Mutating a minibinder against an Emticicia DUF4468 protein

The target was a DUF4468 domain-containing protein from an unclassified Emticicia, possibly a single domain of it.

Target sequence: MKKVLYLLLLSVFSSLTISAQDSSIPETSLFKVENDAVIWQKIYDLNVSAKEYLTFIKLKNCLEGIDTVQTTIIGKLKGFKPNTYGAARMSSPIYLFTAMIFADARIEIKENKYRVTLSNIKATDGLGIVDFETLYFKMLSKKTARPSFFKIDEPILNKNFDSFFEYKKITSDF

Starting binder: DEFEEDMEMFGDQLILLLKQLRRVKREAKENGEEDSPETKAKVAQVRGQIAEVLENMREIIEKALQ

Here is the predicted structure of the unmutated complex.
């Protein structure tokens, strides 16, 4: 009974590890590996001043401990539970539904663009802290990115991060 | 390929949850809290998540066998 199920699961795991040699990271991915650490990085167009962006990001209230050095904004992304945008729980990694996500944030502003870099990205559901490297890499190899991360996790995560950092002019439509 | 990617994803989740269960039990033992209500709640939470992942994997296998 349970021994047969266990043997079936072991056989599936063995098959998965054998076929995991050819894993490529999509060139369009916003997740990168630098010094064995996973970061998220996106460049945005900016048509307003650095002061206007700073006002925007402060009003967004998504960062703690904001510090500014010249045209660079540093802070900590407040913990948030991802919006899953209707993703099916039965076909998605469970952390997207159960965890809060934290990160360090760095925003570099230039004349017509800004670059957001999220580092030290972590997830927790109260049971402990899981580094994003654990979620990004295949568990057994620890050096190859998990292909489903780019298909399932990343689109959801990109939308969440965009919702915090993409400049939107504050307007009254009335 | 969709089957293989889904099974790999849930397999990785299962390994992570088993490591979390072991860590919760180890930390409770180190703190003398193995029988505390808080430890029992954490263990139940992890076991519930493990059961959910196993159910998802079972459903994928059943669909593949049809």
């Amino acid at each position: 009974m349970k021994k047969v199920l266990y043997l079936l699961l072991l056989s599936v795991f063995s098959s998965l590890t054998i076929s995991a040699q050819d894993s490529s990271i999509p060139e369009t991915s916003l997740f990168k590996v630098e010094n064995d650490a996973v970061i998220w990085q996106k460049i945005y167009d900016l048509n307003v001043s650095a002061k206007e962006y700073l006002t925007f990001i402060k009003l967004k209230n998504c960062l703690e401990g904001i510090d500014t050095v010249q045209t660079t904004i540093i802070g900590k992304l407040k913990g948030f539970k991802p919006n899953t945008y209707g993703a099916a729980r039965m076909s998605s990694p469970i952390y997207l539904f159960t965890a809060m996500i934290f990160a360090d944030a760095r925003i570099e502003i230039k004349e017509n663009k800004y670059r957001v870099t999220l580092s030290n990205i972590k997830a927790t559901d109260g049971l402990g802290i899981v580094d994003f490297e654990t979620l990004y890499f295949k568990m057994l190899s620890k050096k190859t990115a998990r292909p489903s991360f780019f298909k399932i996790d990343e689109p959801i995560l990109n939308k969440n991060f965009d919702s915090f950092f993409e400049y939107k002019k504050i307007t009254s439509d009335f | 390929d969709e089957f293989e990617e889904d099974m790999e994803m849930f397999g990785d989740q299962l390994i992570l949850l088993l490591k979390q269960l072991r860590r919760v039990k180890r930390e409770a033992k180190e703190n003398g809290e193995e029988d505390s209500p808080e430890t029992k709640a954490k263990v139940a939470q992890v076991r519930g998540q493990i059961a959910e992942v196993l159910e998802n994997m079972r459903e994928i296998i059943e669909k593949a066998l049809q």

All structures and binding outcomes here were predicted computationally, and none was measured in an assay.

In terms of predicted binding, the first mutant, E8G+F10N, was a step backward from the starting sequence. On the binder's first helix, Glu8 had formed a salt bridge with the target's Lys138, and Phe10 had rested against its Ser91. The mutant could not be placed reliably. Glycine removes the charge and tends to loosen helices, but either mutation could have been responsible.

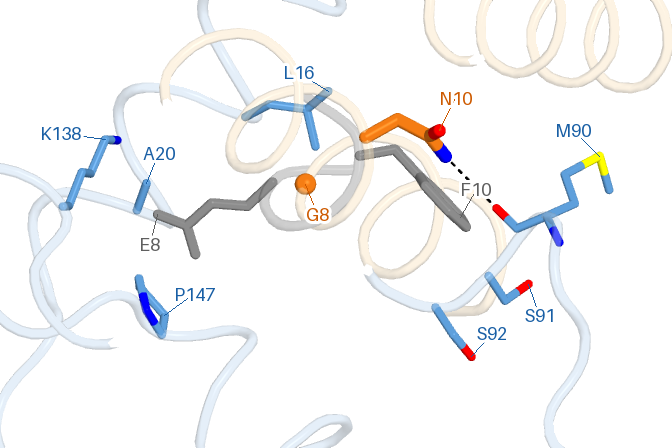
E8G+F10N near the target's Ser91 and Lys138, with old side chains in gray, new ones in orange and target residues in blue. Only one of the repeated predictions is pictured each time, with dashes for its possible hydrogen bonds; the description keeps to bonds found in a majority of the models.

As for F10Y+D12L, the binder was predicted to bind much worse, with no dependable pose. Tyrosine added a hydroxyl to the ring beside the target's Ser91. The binder's Asp12 had hydrogen-bonded to the backbone of the target's Met139, which a leucine side chain cannot do, so that loss may have contributed.

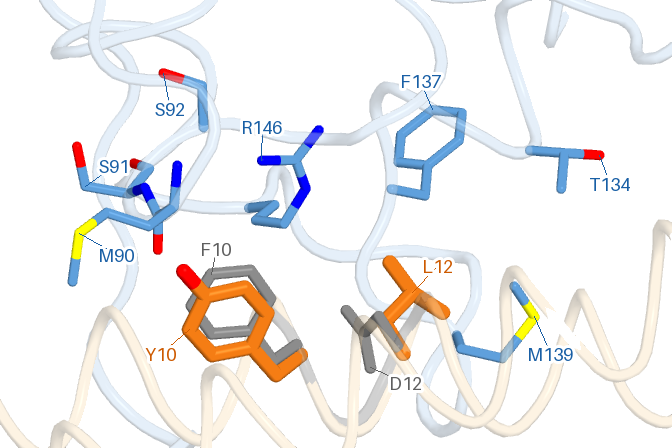
F10Y+D12L overlaid on the parent's pose, near the target's Ser91 and Met139.

The Q13K+N56L mutant was expected to bind far less tightly than the parent sequence. The binder's Gln13 had touched the target's Pro93 and hydrogen-bonded to its Ile94 backbone, while Asn56, on the second helix, lay against the target's Met90. No clear pose emerged. A charge beside nonpolar residues may have been costly, though the two mutations could not be separated.

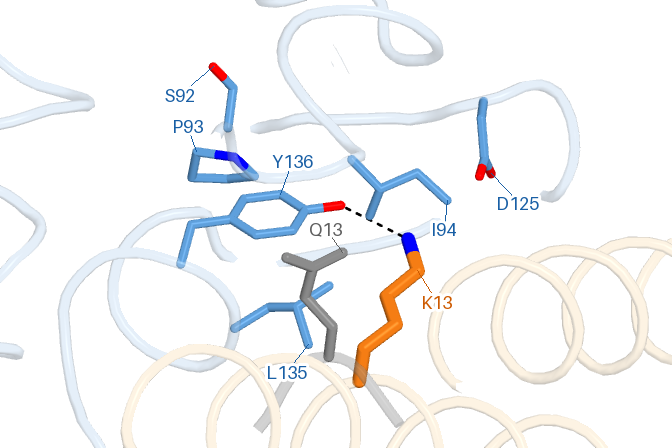
Q13K beside the target's Pro93 and Ile94.

Compared with the parent sequence, the binder carrying E52L showed a loss of predicted affinity. Glu52, on the second helix, had leaned on the target's Arg89 and formed a salt bridge with it. The mutant's placement was uncertain, which suggested that leucine's greasy surface was no substitute for the charge pairing.

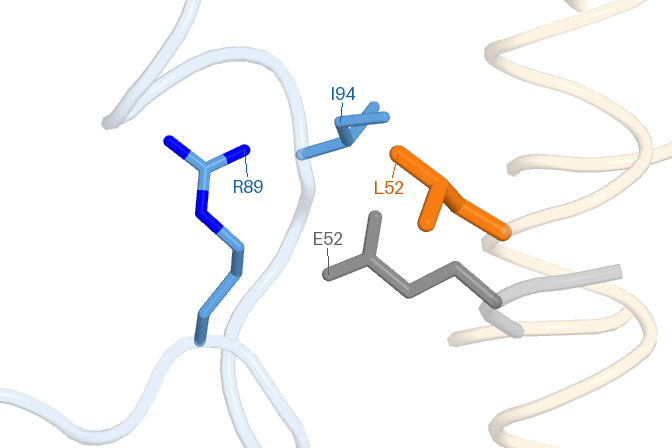
E52L with the target's Arg89 and Ile94.

Our model estimated that E5R+M9L+V46N sharply diminished binding. The binder's Glu5 had paired with the target's Lys151, Met9 had nestled among its Ser92, Pro93, Ser148 and Ile152, and Val46 had touched its Leu127. Charge reversal, a branched replacement for flexible methionine and a polar replacement for valine were all plausible reasons why no convincing complex formed.

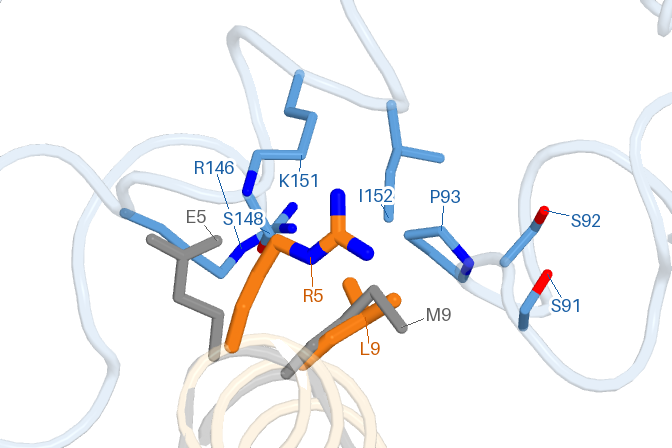
E5R and M9L overlaid on the parent's pose, near the target's Ser92, Pro93 and Lys151.

When N56D was modeled, the complex was strongly destabilized and lost its well-defined pose. Asn56 had sat against the target's Met90. Aspartate is nearly the same shape but is charged and lacks the amide's hydrogen bond donor, so this spot probably tolerated a negative charge poorly.

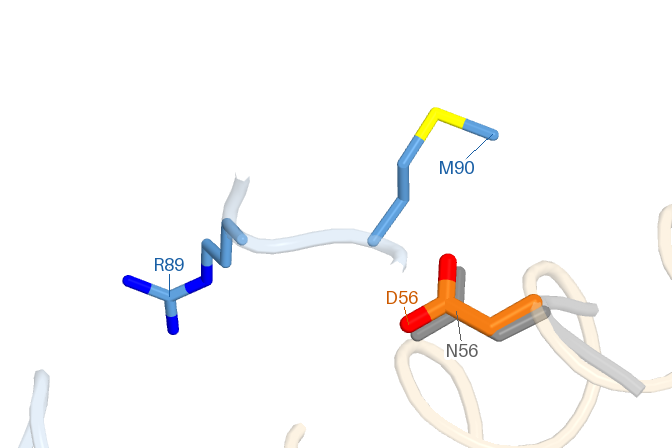
N56D overlaid on the parent's pose, beside the target's Arg89 and Met90.

In terms of predicted binding, G11S was neither a gain nor a loss. Neither glycine nor serine at this first-helix position made lasting contact with the target, so the parent sequence was kept.

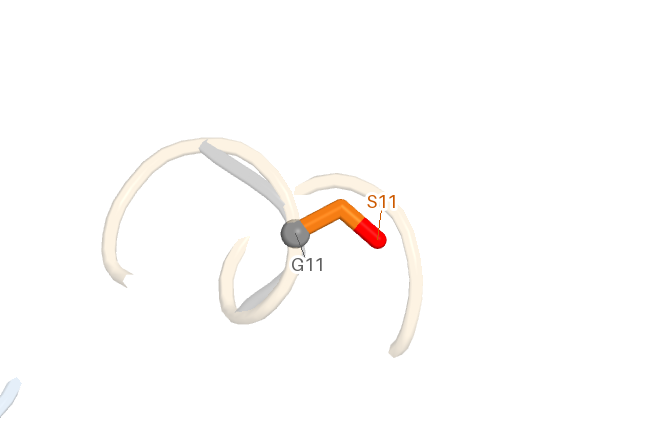
G11S with the old binder overlaid on the new pose, and no target residue close enough to draw.

As for L16E, the binder came out binding far worse in the prediction. Leu16, on the first helix, had made a hydrophobic contact with the target's Val130, and the mutant found no reliable pose. The likely problem was the cost of stripping water from a carboxylate to set it against a nonpolar surface.

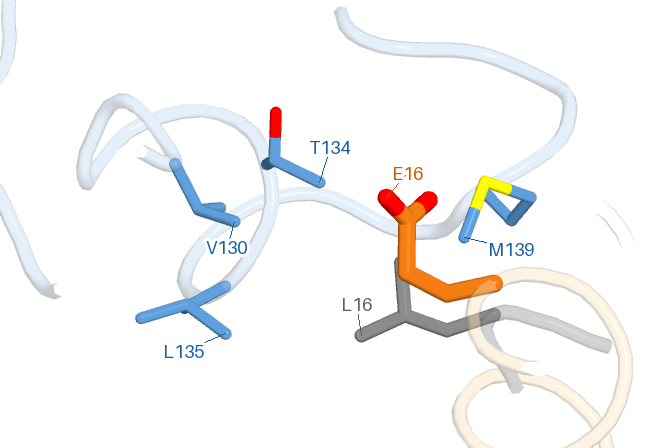
L16E among the target's Val130, Thr134, Leu135 and Met139.

The D1S+E5D mutant was predicted to bind more tightly than the parent sequence, and it took over that role. The binder's first residue had no stable target contact before or after, and Asp5 kept the salt bridge to the target's Lys151 with a shorter side chain. The contacts did not explain the gain.

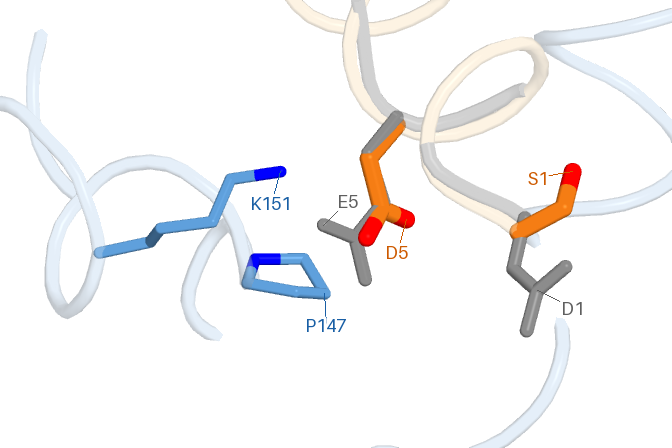
D1S+E5D, with the target's Pro147 and Lys151.

Relative to the new parent sequence, the binder carrying F10N+Q45E showed lower predicted affinity. Asn10 traded the ring's contact with the target's Ser91 for a hydrogen bond to its Met90 backbone. On the second helix, Glu45 still touched the target's Leu127, as glutamine had, but brought a negative charge close to its Asp125. The binder's Asp12 also lost its bond to the target's Met139, and Met9 shifted its contacts. Repulsion and the lost bond may have outweighed the new one.

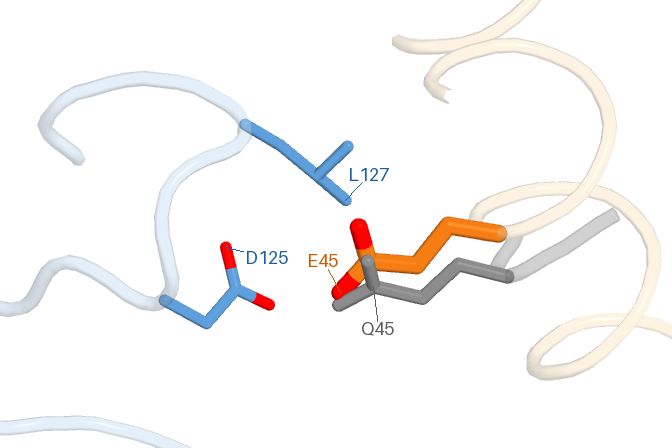
Q45E beside the target's Asp125 and Leu127.

Our model estimated that Q13V+V53M+M57F greatly weakened binding, leaving no trustworthy pose. Valine could not reproduce the hydrogen bond from the binder's Gln13 to the target's Ile94 backbone. The binder's Val53 had also touched Ile94, where methionine might have been crowded, while Met57 had only grazed the target's Val12. No single mutation could be blamed.

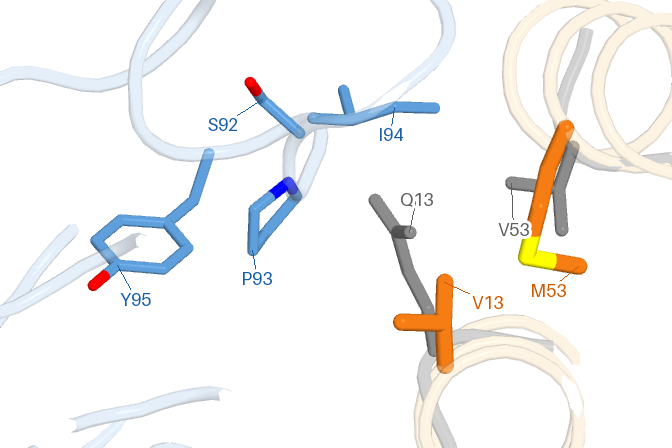
Q13V and V53M overlaid on the parent's pose, near the target's Pro93 and Ile94.

When E8R+Q13K+M57H was modeled, the complex was heavily destabilized and its arrangement became uncertain. Arginine replaced the acidic partner of the target's Lys138 with a like charge, and lysine again displaced the glutamine beside the target's Pro93 and Ile94. Both seemed likelier causes than the change to the binder's marginally involved Met57.

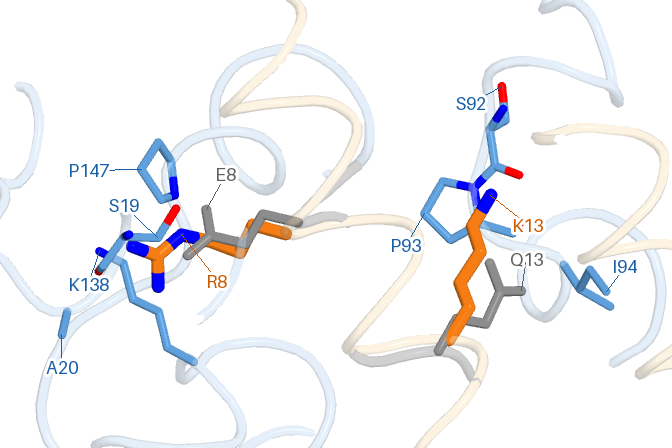
E8R and Q13K overlaid on the parent's pose, near the target's Pro93, Ile94 and Lys138.

In terms of predicted binding, F10A was a large step backward. Cutting the binder's Phe10 down to a methyl group left no credible pose. Alanine presumably could neither cover the target's Ser91 nor offer any side-chain interaction in exchange.

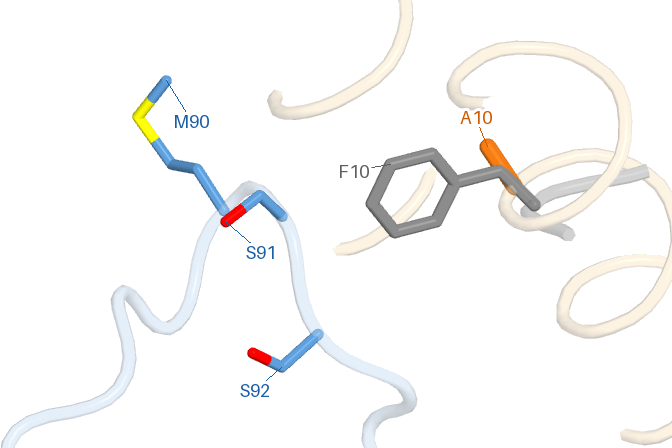
F10A next to the target's Met90, Ser91 and Ser92.

As for E4L, the binder was expected to bind about as well as before. Glutamate and leucine alike only brushed the target's Ser15, so the chemistry of this peripheral position seemed to matter little. The mutation was not kept.

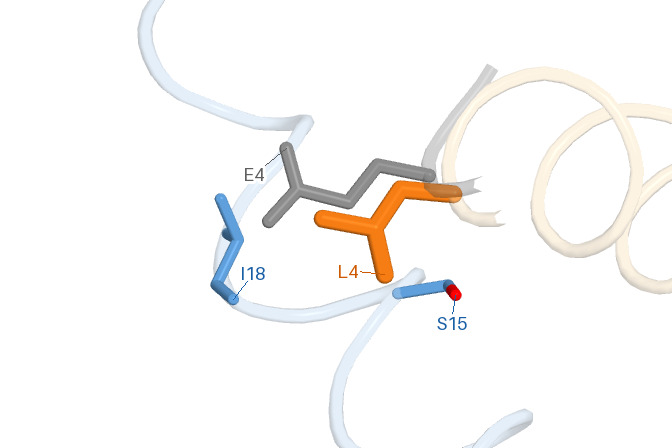
E4L near the target's Ser15 and Ile18.

The F10Q mutant was predicted to bind far more tightly than the parent sequence. Where phenylalanine had simply rested on the target's Ser91, Gln10 hydrogen-bonded to the backbone of its Met90 and Ser92. Elsewhere, the binder's Gln20 gained a hydrogen bond to the target's Asp125 and Gln49 reached its Thr98. The binder's Met9 moved from the target's Ser148 and Ile152 toward Ser91, and Gln13 gave up its backbone bond.

Glutamine's amide can both donate and accept hydrogen bonds, which probably suited this stretch of backbone better than a ring did. Alanine has no such group, and asparagine, tried only alongside other mutations, has less reach. F10Q joined the parent sequence.

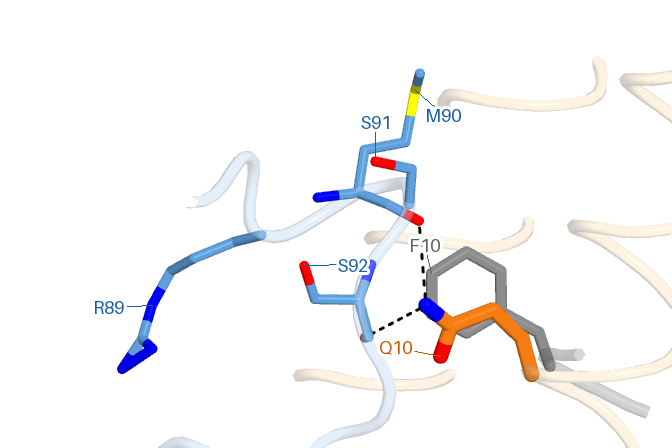
F10Q with the target's Arg89, Met90, Ser91 and Ser92.

Compared with that parent sequence, the binder carrying Q13M+L18Y+Q20K showed a gain in predicted affinity. Gln13 had touched the target's Pro93 and Ile94, whereas Met13 lay against Pro93 and Leu135, a nonpolar setting suited to methionine. Lys20 turned the hydrogen bond with the target's Asp125 into a salt bridge, and position 18 stayed off the interface. The binder's Asp6 and Gln10 also gained hydrogen bonds to the target's Ser91 and Arg89 backbone, respectively. The credit could not be divided, and all three mutations were carried forward.

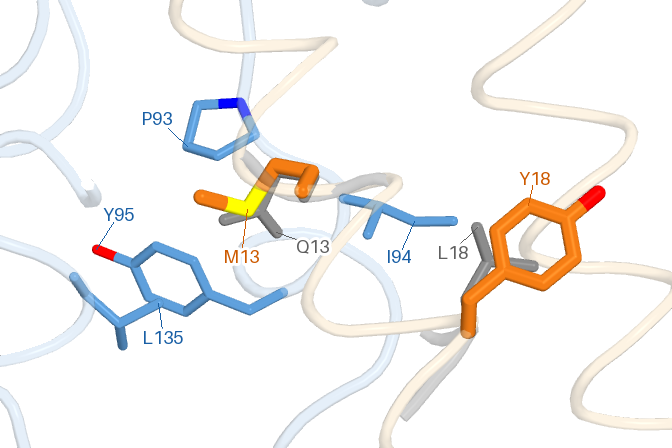
Q13M and L18Y, with the target's Pro93, Ile94, Tyr95 and Leu135.

Our model estimated that D12L+K42R severely reduced binding, and it could not settle on a pose. Leucine again removed the side chain that bonded to the target's Met139 backbone, while arginine kept the charge of the binder's Lys42, which had lain against the target's Leu127. Both mutants containing D12L had fared badly, pointing to Asp12 as important, though it was never changed alone.

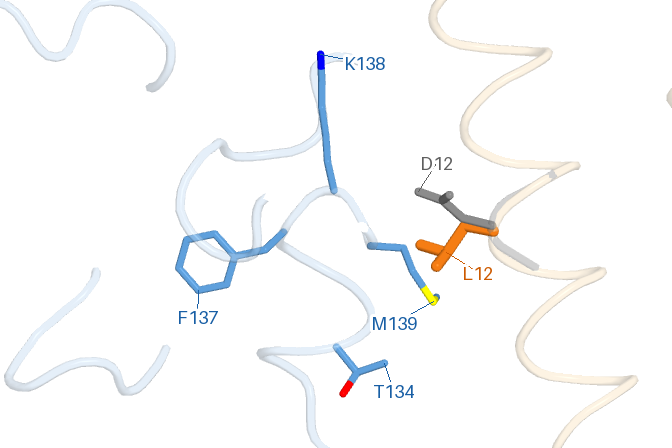
D12L overlaid on the parent's pose, near the target's Thr134, Lys138 and Met139.

When E2Y+K19F was modeled, the complex was greatly destabilized. In the parent sequence, Glu2 had by now become the salt-bridge partner of the target's Lys151, and Tyr2 hardly reached it. Phe19 lost the faint contact of Lys19 with the target's Met139. The binder shifted, and although its Asp5 picked up Lys151, Asp6 lost its hydrogen bond to the target's Ser91 and Gln10 its bond to Arg89. Losing Glu2 may have triggered the shift.

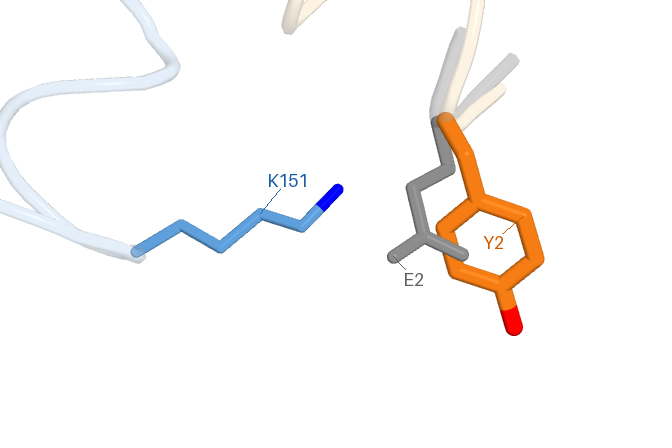
E2Y near the target's Lys151, with the old binder overlaid on the new pose.

In terms of predicted binding, the reversion D5E was a step down from the parent sequence. Asp5 had rested on the target's Pro147, while the longer Glu5 formed a salt bridge with its Lys151. The pose moved, the binder's Glu2 lost that lysine, and Asp6 came away from the target's Ser91. The new salt bridge apparently just replaced an existing one, at the expense of neighboring contacts.

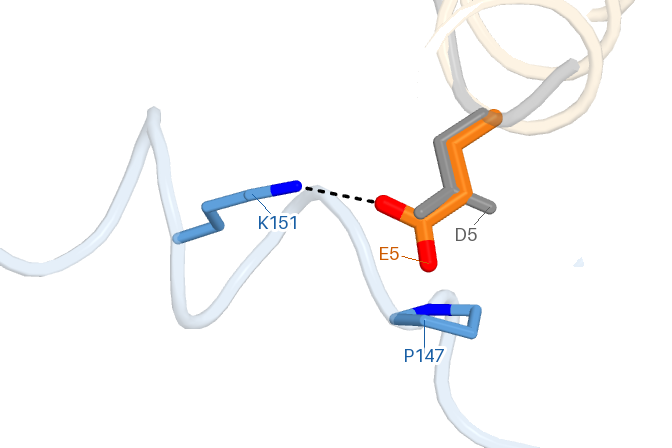
D5E near the target's Pro147 and Lys151, with the old binder overlaid on the new pose.

The best design overall carried D1S+E5D+F10Q+Q13M+L18Y+Q20K. It was predicted to bind far better than the starting binder, with a confidently modeled interface.

Final binder: SEFEDDMEMQGDMLILLYKKLRRVKREAKENGEEDSPETKAKVAQVRGQIAEVLENMREIIEKALQ

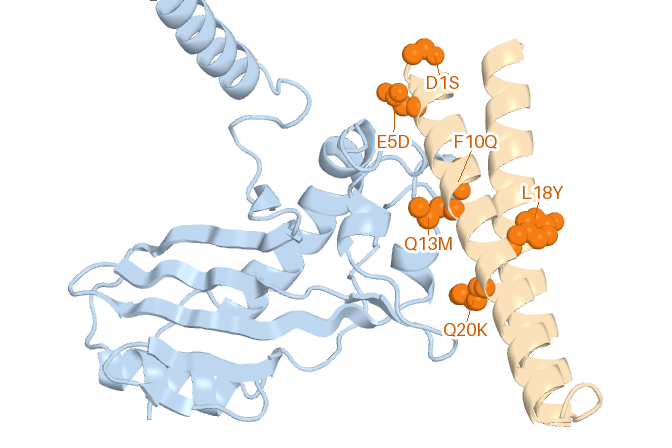
The final complex, with the target in pale blue, the binder in pale orange and side chains that differ from the start as orange spheres.

The predictions favored a binder that met the target's Arg89 to Ser92 stretch with hydrogen bonds. Glutamine at binder position 10 gave the largest gain, supported by Asp6 against the target's Ser91 and a neutral Asn56 against its Arg89 backbone and Met90. Next to this, they favored nonpolar side chains on the first helix: Met9 and Met13 around the target's Pro93, and Ile15 and Leu16 on its Met139. From the second helix, Val53 covered the target's Ile94 and Ile60 its Met90.

Around that core, the favored design paired opposite charges: binder Glu2 with target Lys151, Glu8 with Lys138, Glu52 with Arg89, and Lys20 with Asp125. It also kept binder Asp12 bonded to the target's Met139 backbone, and a short aspartate at position 5.

The clearest things to avoid, each predicted from a single mutation, were alanine at binder position 10, a negative charge at 16 or 56, leucine at 52 and glutamate at 5. Combined mutants also argued, less directly, against losing Glu2 or Asp12, lysine at 13, and like charges facing the target's Lys138, Lys151 or Asp125. Binder positions 4 and 11 tolerated the substitutions tried but offered no predicted gain.